Nanobody mutants against a response regulator transcription factor from Actinomycetes

Target, response regulator transcription factor from Actinomycetes (possibly one domain of it): MVAPRITAKLIEVALPHLAPPDAGAREGALSALTERERDVFLQVARGLTNSEIAQTLHLSESTVKAHFGRILVKLDLPSRVQAVILAYELGIVSPGS
Starting nanobody, numbered sequentially along the chain: QVQLQESGGGLVQAGGSLRLSCAASGTLFNVLNMGWYRQAPGKEREFVATIFSGGTLAYADSVKGRFTISRDNAKNTVYLQMNSLKPEDTAVYYCAVFLFSLRLRSYWGQGTQVTVSS

Predicted starting complex, target first:
């Protein structure tokens, strides 16, 4: 699955949420990220491409890629798919967006 | 499956120190994302500190500079060194393990009481 919006949609519909973790788990994950990394993380979870995120946040696409790479390392996530799953499970994004 | 056992809680005077320990065991006994959470009476459980499997540390603002999370990988044990304790730190402290695989899985200990008297 290459397209980010298709990936996010499949996660949203195919993986029903367990009871969401408490606000502490969300705070813990977000505390590892800089402000810019949090901005990028949110847009990735919404299914935007790196080009779309770059336009939205007024960054270069290479800068978006670098921020996302650091998010993966900081949160020990193996892929973009796992980052989207985590964002939904933490309640950072709502189903239907 | 992961089982967690906390220890090290107790009664301490304000300004004092405590060290909490949490030993992890079970069939998936690897380097894990491990953290500490706390719940005071009448409040929601809140984040305290996490050490991620890759070594990244995160702390709640209320404990930065006073609490230190660390891990002994050989023992699969996470520690929370709590210094300069305040009455506001009084809570049940829970150890937690998070797996961020296909879906979030969380494992929680039974908790250990920390009481800070003024």
């Amino acid at each position: 699955m290459v397209a980010p919006r298709i990936t996010a949609k499949l996660i949203e519909v195919a993986l029903p949420h367990l009871a969401p973790p408490d606000a502490g788990a969300r705070e813990g994950a977000l505390s590892a990220l800089t402000e810019r990394e949090r901005d990028v993380f949110l847009q990735v979870a919404r299914g935007l491409t790196n080009s779309e995120i770059a336009q939205t946040l007024h960054l270069s696409e290479s800068t978006v890629k670098a921020h996302f790479g650091r998010i993966l390392v900081k949160l020990d996530l193996p892929s973009r798919v796992q980052a989207v799953i985590l964002a939904y499970e933490l309640g950072i994004v709502s189903p239907g967006s | 499956q992961v089982q967690l056992q906390e220890s090290g809680g107790g009664l301490v005077q304000a300004g004092g120190s405590l060290r909490l320990s949490c030993a992890a065991s079970g069939t998936l006994f690897n380097v894990l994302n491990m953290g500490w959470y706390r719940q005071a009476p009448g409040k929601e459980r809140e984040f305290v500190a996490t050490i991620f499997s890759g070594g990244t540390l995160a702390y709640a603002d209320s404990v930065k500079g006073r609490f230190t999370i660390s891990r002994d990988n050989a023992k699969n044990t996470v520690y929370l060194q709590m210094n300069s304790l305040k009455p506001e730190d009084t809570a049940v402290y829970y150890c937690a393990v998070f797996l961020f695989s296909l879906r979030l899985r969380s494992y929680w200990g039974q908790g250990t009481q920390v009481t800070v008297s003024s």

Every structure and every outcome in these notes was computed, not measured, so each statement about binding is a prediction.

Introducing S53R/F100I/L104G into the binder was predicted to lower its affinity for the target. S53 sits in CDR2; F100 and L104 are in CDR3. Neither the starting design nor the mutant could be placed reliably on the target, so there were no contacts to compare. The substitutions added a long positive side chain, swapped an aromatic ring for a branched aliphatic one, and stripped a leucine back to glycine. Losing greasy surface in CDR3 may have contributed, but the three effects could not be separated. The starting sequence remained the working design.

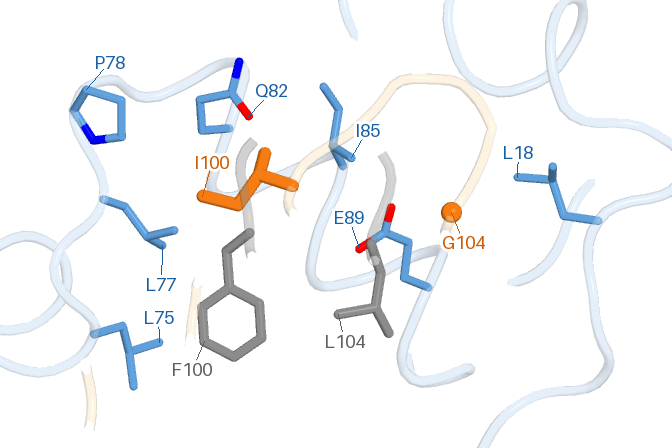
Close-up of F100I and L104G, with the old side chains in gray, the new ones in orange and target residues in blue, including L75, L77, I85 and E89. Dashes in these pictures mark polar contacts in a single prediction; the description keeps to bonds found in a majority of the models.

Against the working design, the F52I/F100I variant was predicted to lose on affinity. F52 is in CDR2 and F100 in CDR3, and both lost an aromatic ring while staying hydrophobic. The model again settled on no dependable placement, before or after. F100I had now appeared in two weaker mutants, each time with company, so a need for the ring at 100 was a suspicion only. Neither substitution was kept.

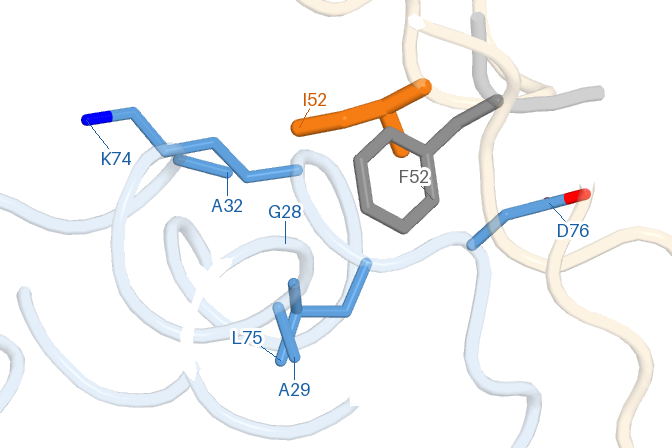
Close-up of F52I, with target residues G28, A29, A32, K74, L75 and D76 drawn.

Quick pass on L102G: it seemed to hurt predicted binding. This was a single substitution in CDR3, so the drop belonged to it alone, at least in this background. Glycine removes the whole leucine side chain and lets the loop backbone flex more freely. Without a trustworthy pose on either side of the change, the contacts could not say which of those mattered, if either did. L102 stayed.

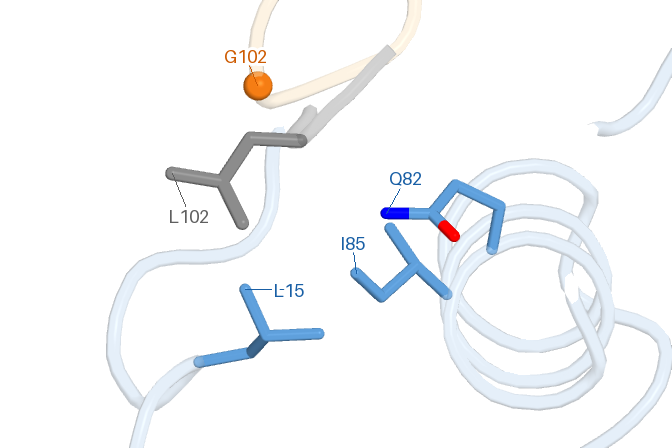
Close-up of L102G, with target residues L15, Q82 and I85 drawn.

S53N/A58F: a worse binder, by prediction. Both positions are in CDR2. S53N traded a small hydroxyl for a larger amide, and A58F put a bulky ring where there had been only a methyl group. The bulk at 58 may have been hard to accommodate, though that is a guess from size alone, since the interface was unresolved in both designs. The working design did not change.

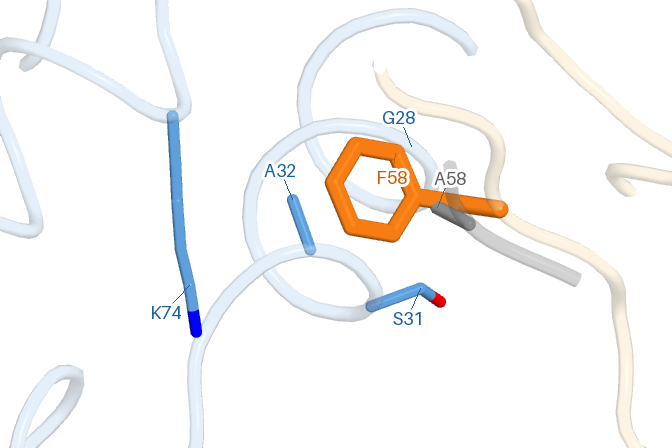
Close-up of A58F, with target residues G28, S31, A32 and K74 drawn.

Introducing F52P/F100I into the binder was predicted to lower its affinity for the target. Proline at 52 stiffens the CDR2 backbone and gives up a backbone hydrogen-bond donor, while isoleucine at 100 again removed the CDR3 ring. No contact could be read with confidence for either residue, old or new. The result matched the other mutants carrying F100I, but the partner substitution could equally have been responsible. Both phenylalanines were retained.

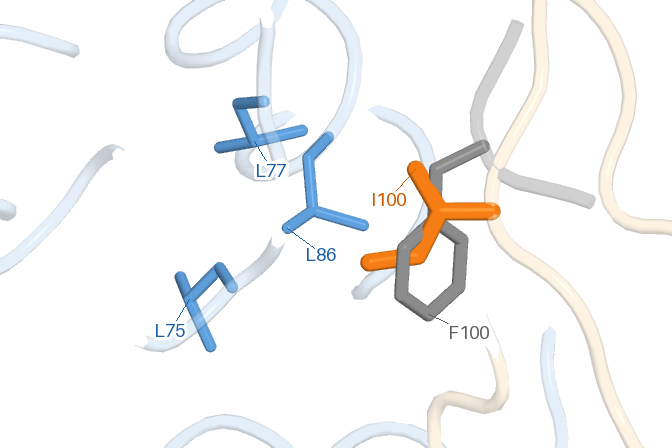
Close-up of F100I, with target residues L75, L77 and L86 drawn.

Against the working design, the S101L variant was predicted to lose on affinity. S101 lies in CDR3, and here it changed alone, from a small polar side chain to a larger hydrophobic one. Extra greasy surface can help a binder only if it finds a partner, and perhaps this one did not. With no reliable pose for either version, that could not be checked. S101 stayed.

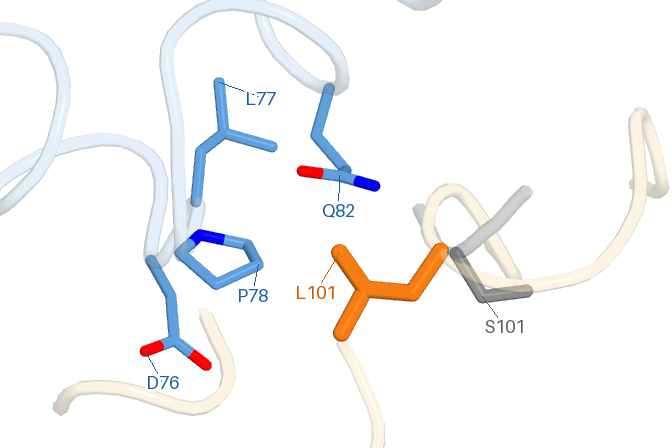
Close-up of S101L, with target residues D76, L77, P78 and Q82 drawn.

Quick pass on Y59N/L104R: the pair seemed to hurt predicted binding. Y59, in CDR2, lost its aromatic ring for a small amide; L104, in CDR3, went from hydrophobic to long and positively charged. Placing a charge where a greasy side chain had been is a plausible cost, but the blame could not be divided between the two, and the uncertain poses offered no contacts to settle it. The working design stood.

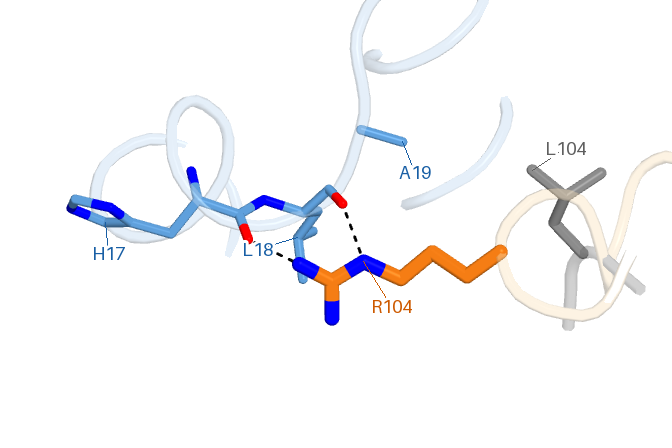
Close-up of L104R, with the old binder laid onto the new pose and target residues H17, L18 and A19 drawn.

Y59F: no real change in predicted binding. This CDR2 substitution kept the ring and removed only the hydroxyl. The pose was unresolved before and after, but the flat result suggested that the hydroxyl was doing little for binding. As there was no gain, Y59 was kept.

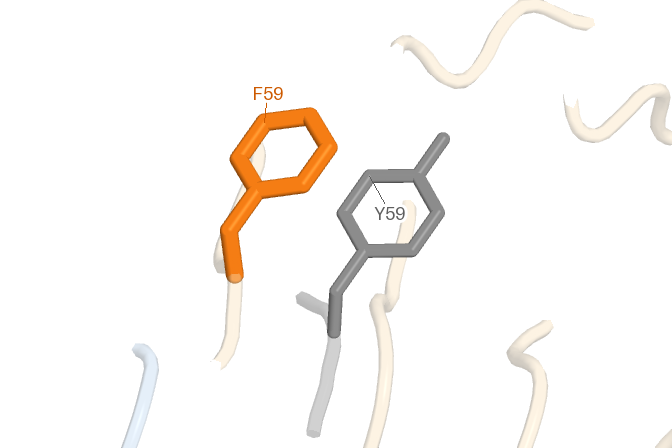
Close-up of Y59F, with no target residue close enough to be drawn.

Introducing N33L into the binder was predicted to raise its affinity for the target by a large margin. Position 33 is in CDR1, and the substitution replaced a polar amide with a hydrophobic side chain. The asparagine had no dependable placement; the mutant had one, with L33 lightly touching the target's A25. A greasy side chain probably suits a surface of small, nonpolar helix residues better than an amide does, although so slight a contact does not account for the size of the gain. N33L was carried into the working design.

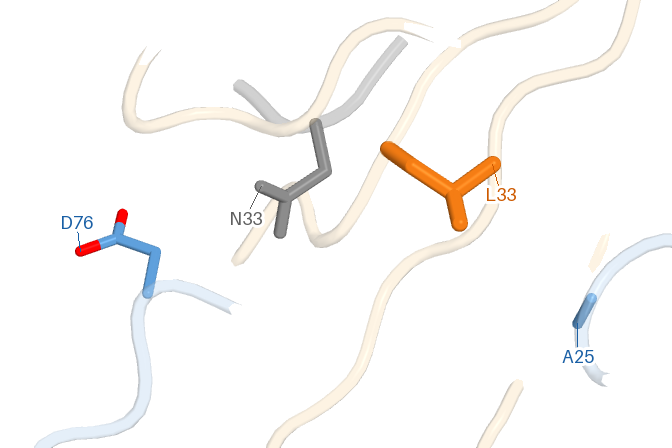
Close-up of N33L, with target residues A25 and D76 drawn.

Against the working design, the R103L/L104V/S106R variant was predicted to lose heavily on affinity. All three positions are in CDR3. In the working design, R103 made a salt bridge to the target's E89, packed against it, and hydrogen-bonded through its side chain to the backbone of H17. L104 also packed against E89 and hydrogen-bonded to it through its own backbone, while S106 just grazed D22. In the mutant, the reliable pose was gone and none of this could be recovered. R103L removed the charge that paired with E89, a likely loss, but the three changes were not separated. None was kept.

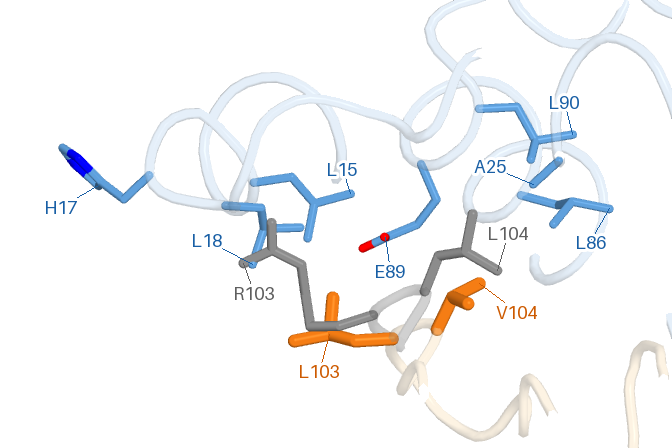
Close-up of R103L and L104V, with target residues including H17, A25, L86, E89 and L90 drawn.

Quick pass on L104F: it seemed to hurt predicted binding badly. The substitution stood alone, so the CDR3 position itself was implicated. L104 had packed on the target's E89 and formed a backbone hydrogen bond to it; F104 had no dependable placement at all. Phenylalanine is also hydrophobic, so greasiness was evidently not enough, and the site may depend on leucine's particular size and shape. L104 stayed.

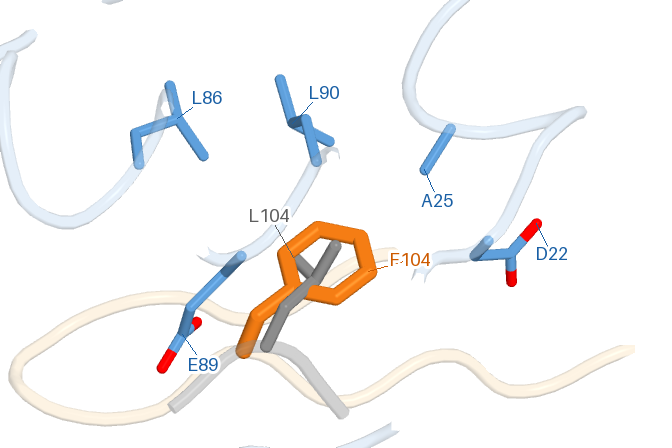
Close-up of L104F, with target residues D22, A25, L86, E89 and L90 drawn.

T56S/L102G: a better binder, by prediction. In CDR2, T56 had packed on the target's K74 and hydrogen-bonded to its backbone; S56 kept only a light touch. In CDR3, L102 had brushed L15, I85 and E89, and G102 brushed Q82 and I85. Elsewhere, L33 now packed on G28 and A29, and T50 on G28, while F47 and F52 lost their packing on G28 and R103 lost its salt bridge to E89. The closer fit of L33 may have outweighed those losses. The mutant did not show which substitution helped, and L102G had looked unfavorable in the starting sequence. Both joined N33L in the working design.

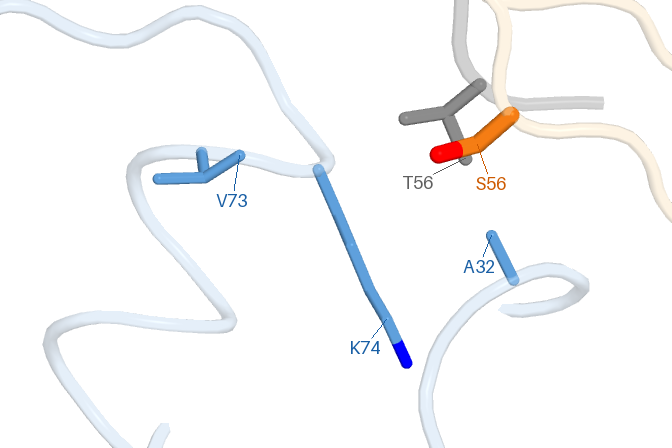
Close-up of T56S, with target residues A32, V73 and K74 drawn.

Introducing F100H/L104F into the binder was predicted to lower its affinity for the target drastically. Both positions are in CDR3. F100 had packed against L77, Q82, I85 and L86, a largely hydrophobic patch of the target, and L104 had held E89 by packing and a backbone hydrogen bond. The mutant had no trustworthy pose. Histidine is more polar than phenylalanine and probably suits that patch less well, but L104F had already proved costly by itself, so F100H could not be judged separately. Neither was adopted.

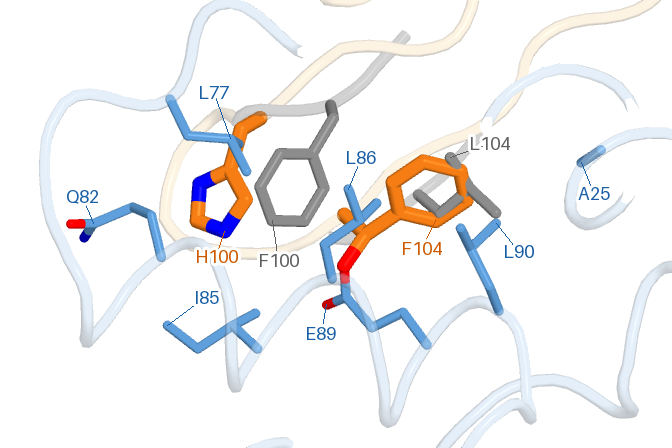
Close-up of F100H and L104F, with target residues including L77, Q82, I85, L86 and E89 drawn.

Against the working design, the L57I variant was predicted to tie on affinity. L57 is in CDR2 and had no lasting contact with the target; neither did I57. Swapping one aliphatic side chain for another of equal size, away from the interface, would be expected to matter little. L57 was kept for the time being.

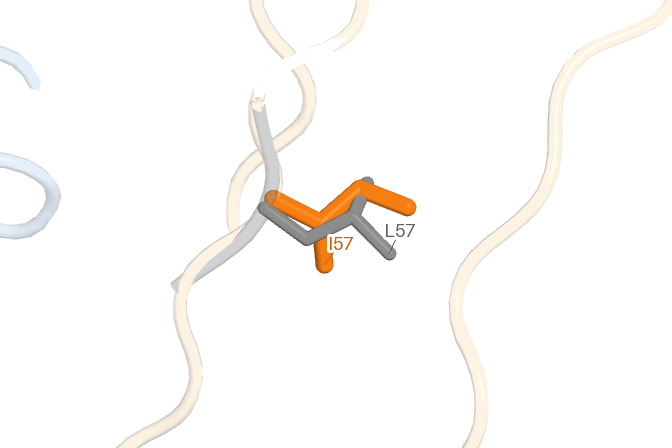
Close-up of L57I, with no target residue close enough to be drawn.

Quick pass on G102L: it seemed to hurt predicted binding. This CDR3 substitution put back the original leucine, alone. L102 skimmed L15, Q82, I85 and E89, more of the target than G102 had reached. Y37 now packed on A25 and G28, and F47 on G28, but Y37 lost its side-chain hydrogen bond to the backbone of G24, F98 its packing on G24, and L33 its packing on G28. The larger side chain may have been gaining light touches at the expense of better-seated neighbors. In this background glycine was the better choice, and it stayed.

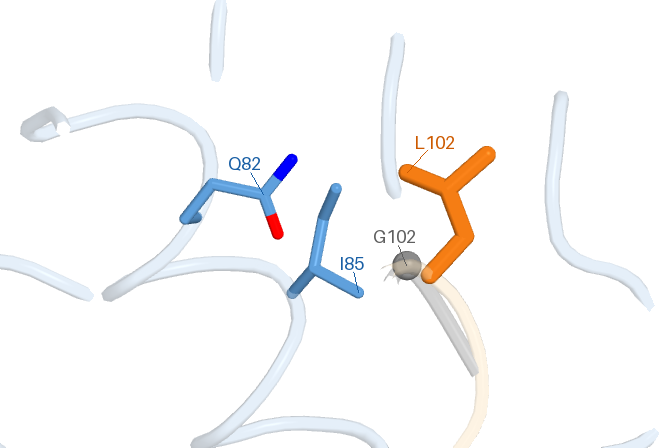
Close-up of G102L, with target residues Q82 and I85 drawn.

S56D/G102A/L104I: a far worse binder, by prediction. S56 had lightly touched K74 from CDR2. In CDR3, G102 had grazed Q82 and I85, while L104 packed on E89 and hydrogen-bonded to it through its backbone. In the mutant, the confident placement disappeared. An aspartate near K74 might have been expected to attract the lysine, but no such benefit appeared. Isoleucine has leucine's size in a different shape, so L104I may have carried much of the cost; the mutant could not prove it. All three positions kept their residues.

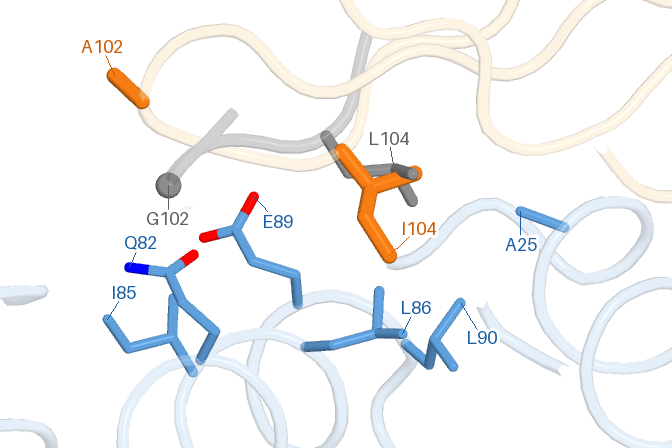
Close-up of L104I and G102A, with the variant laid onto the earlier design's pose and target residues including A25, Q82, I85, L86 and E89 drawn.

Introducing F52L/L57I/L99R into the binder was predicted to raise its affinity for the target. In CDR2, F52 had packed on A29, A32 and L75; L52 packed on A32 and K74. Position 57, also in CDR2, and position 99, in CDR3, had no steady target contact before or after. Around them, F47 gained packing on G28, S56 packed on K74, and the backbones of G54 and K74 formed a hydrogen bond, while T50 lost its hydrogen bond to S31. The smaller L52 may have let CDR2 settle closer to K74. L57I had been neutral alone, but F52L and L99R were not separated. All three entered the working design.

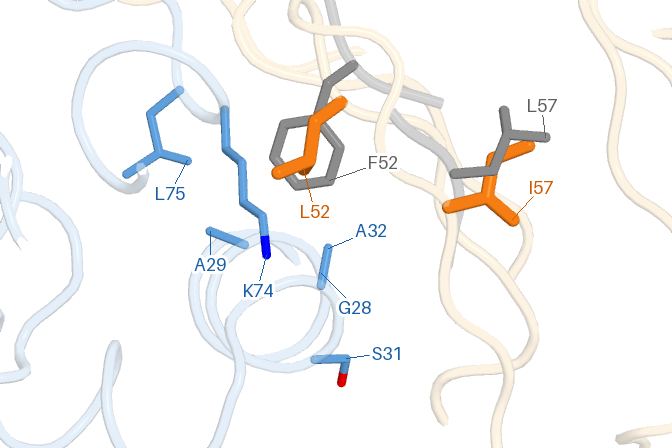
Close-up of F52L and L57I, with target residues G28, A29, S31, A32, K74 and L75 drawn.

Against the working design, the L33D/L104T variant was predicted to lose on affinity by a wide margin. L33, in CDR1, had packed on G28 and A29; L104, in CDR3, had packed on A25 and E89 and kept its backbone hydrogen bond to E89. Both contacts went when the pose lost its reliability. A negative charge at 33 probably sits poorly against those small nonpolar residues, and threonine is smaller and more polar than leucine. The shares of the loss remained unknown. Both leucines stayed.

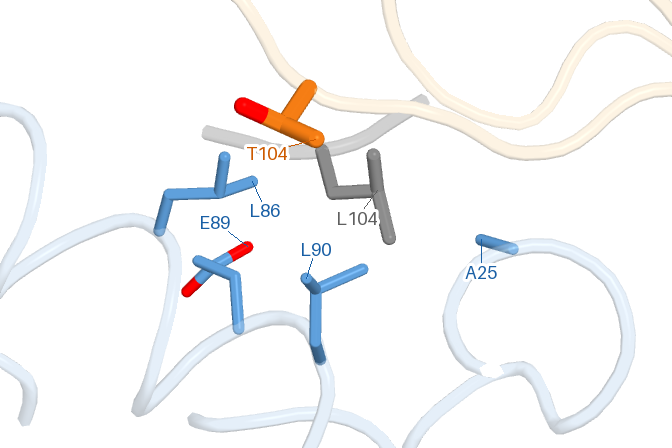
Close-up of L104T, with the variant laid onto the earlier design's pose and target residues A25, L86, E89 and L90 drawn.

Quick pass on L52F/S56N/F98T: the set seemed to hurt predicted binding severely. In CDR2, L52 had packed on A32 and K74, and S56 on K74; in CDR3, F98 had packed on D22, G24 and A25. None of the replacements had a dependable placement. An earlier working design had carried F52 with a confident pose, so that reversal alone seems an unlikely explanation. F98T gave up a large aromatic surface, a plausible cost, but nothing isolated it. The working design was unchanged.

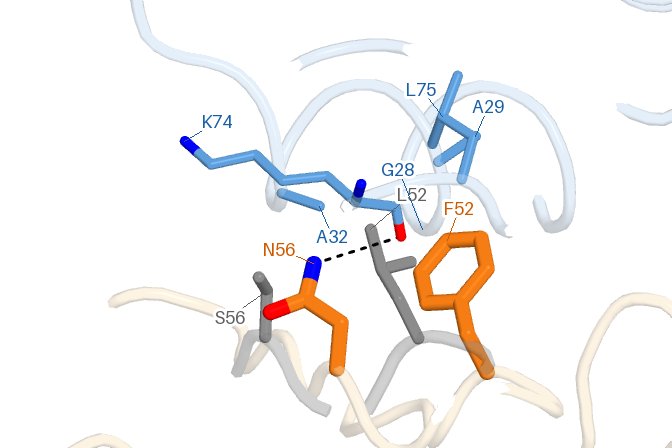
Close-up of L52F and S56N, with target residues G28, A29, A32, K74 and L75 drawn.

The best design overall was therefore the one carrying N33L, F52L, T56S, L57I, L99R and L102G, predicted to bind far better than the starting sequence, with a confident modelled interface: QVQLQESGGGLVQAGGSLRLSCAASGTLFNVLLMGWYRQAPGKEREFVATILSGGSIAYADSVKGRFTISRDNAKNTVYLQMNSLKPEDTAVYYCAVFRFSGRLRSYWGQGTQVTVSS

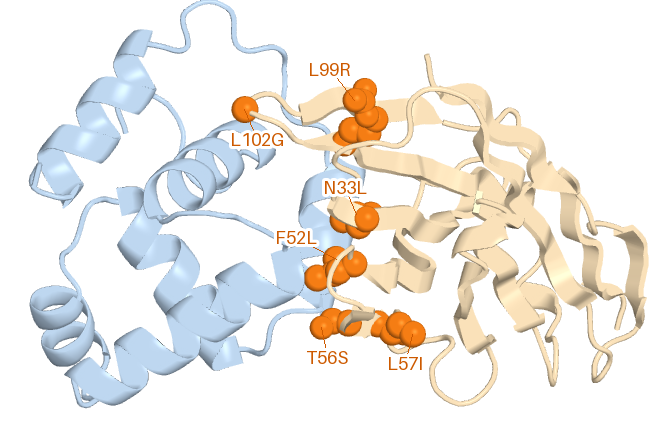
The whole final complex, with the target in pale blue, the binder in pale orange and the side chains that differ from the start as orange spheres.

What the predictions favor against this target is a mostly hydrophobic binding face with a few polar contacts at its edges. Position 33 carries the clearest lesson: leucine, which came to pack on the target's G28 and A29, was far better than asparagine, and aspartate appeared only in a mutant that failed badly. Position 104 should stay leucine. Phenylalanine alone was very costly there, and glycine, arginine, valine, isoleucine and threonine all appeared in weaker mutants, though always with other changes.

An aromatic ring at 100 suits the patch formed by L77, Q82, I85 and L86; isoleucine and histidine there came only in weaker mutants, never alone. F98, against D22, G24 and A25, is probably also worth keeping. At 102, glycine beat leucine in the improved background but not in the starting one, so that choice depends on its surroundings.

In CDR2, small or medium side chains look best: leucine at 52 on A32 and K74, serine at 56 on K74, and alanine at 58 on S31 and A32. The evidence for each comes from combined changes. S53 hydrogen-bonds to D76, and S106 and W108 to D22, so these polar contacts merit preserving. Positions 57 and 59 tolerated conservative changes and offer little leverage. The things to avoid are charge at 33, any replacement of L104, and added bulk valued only for touching more of the target.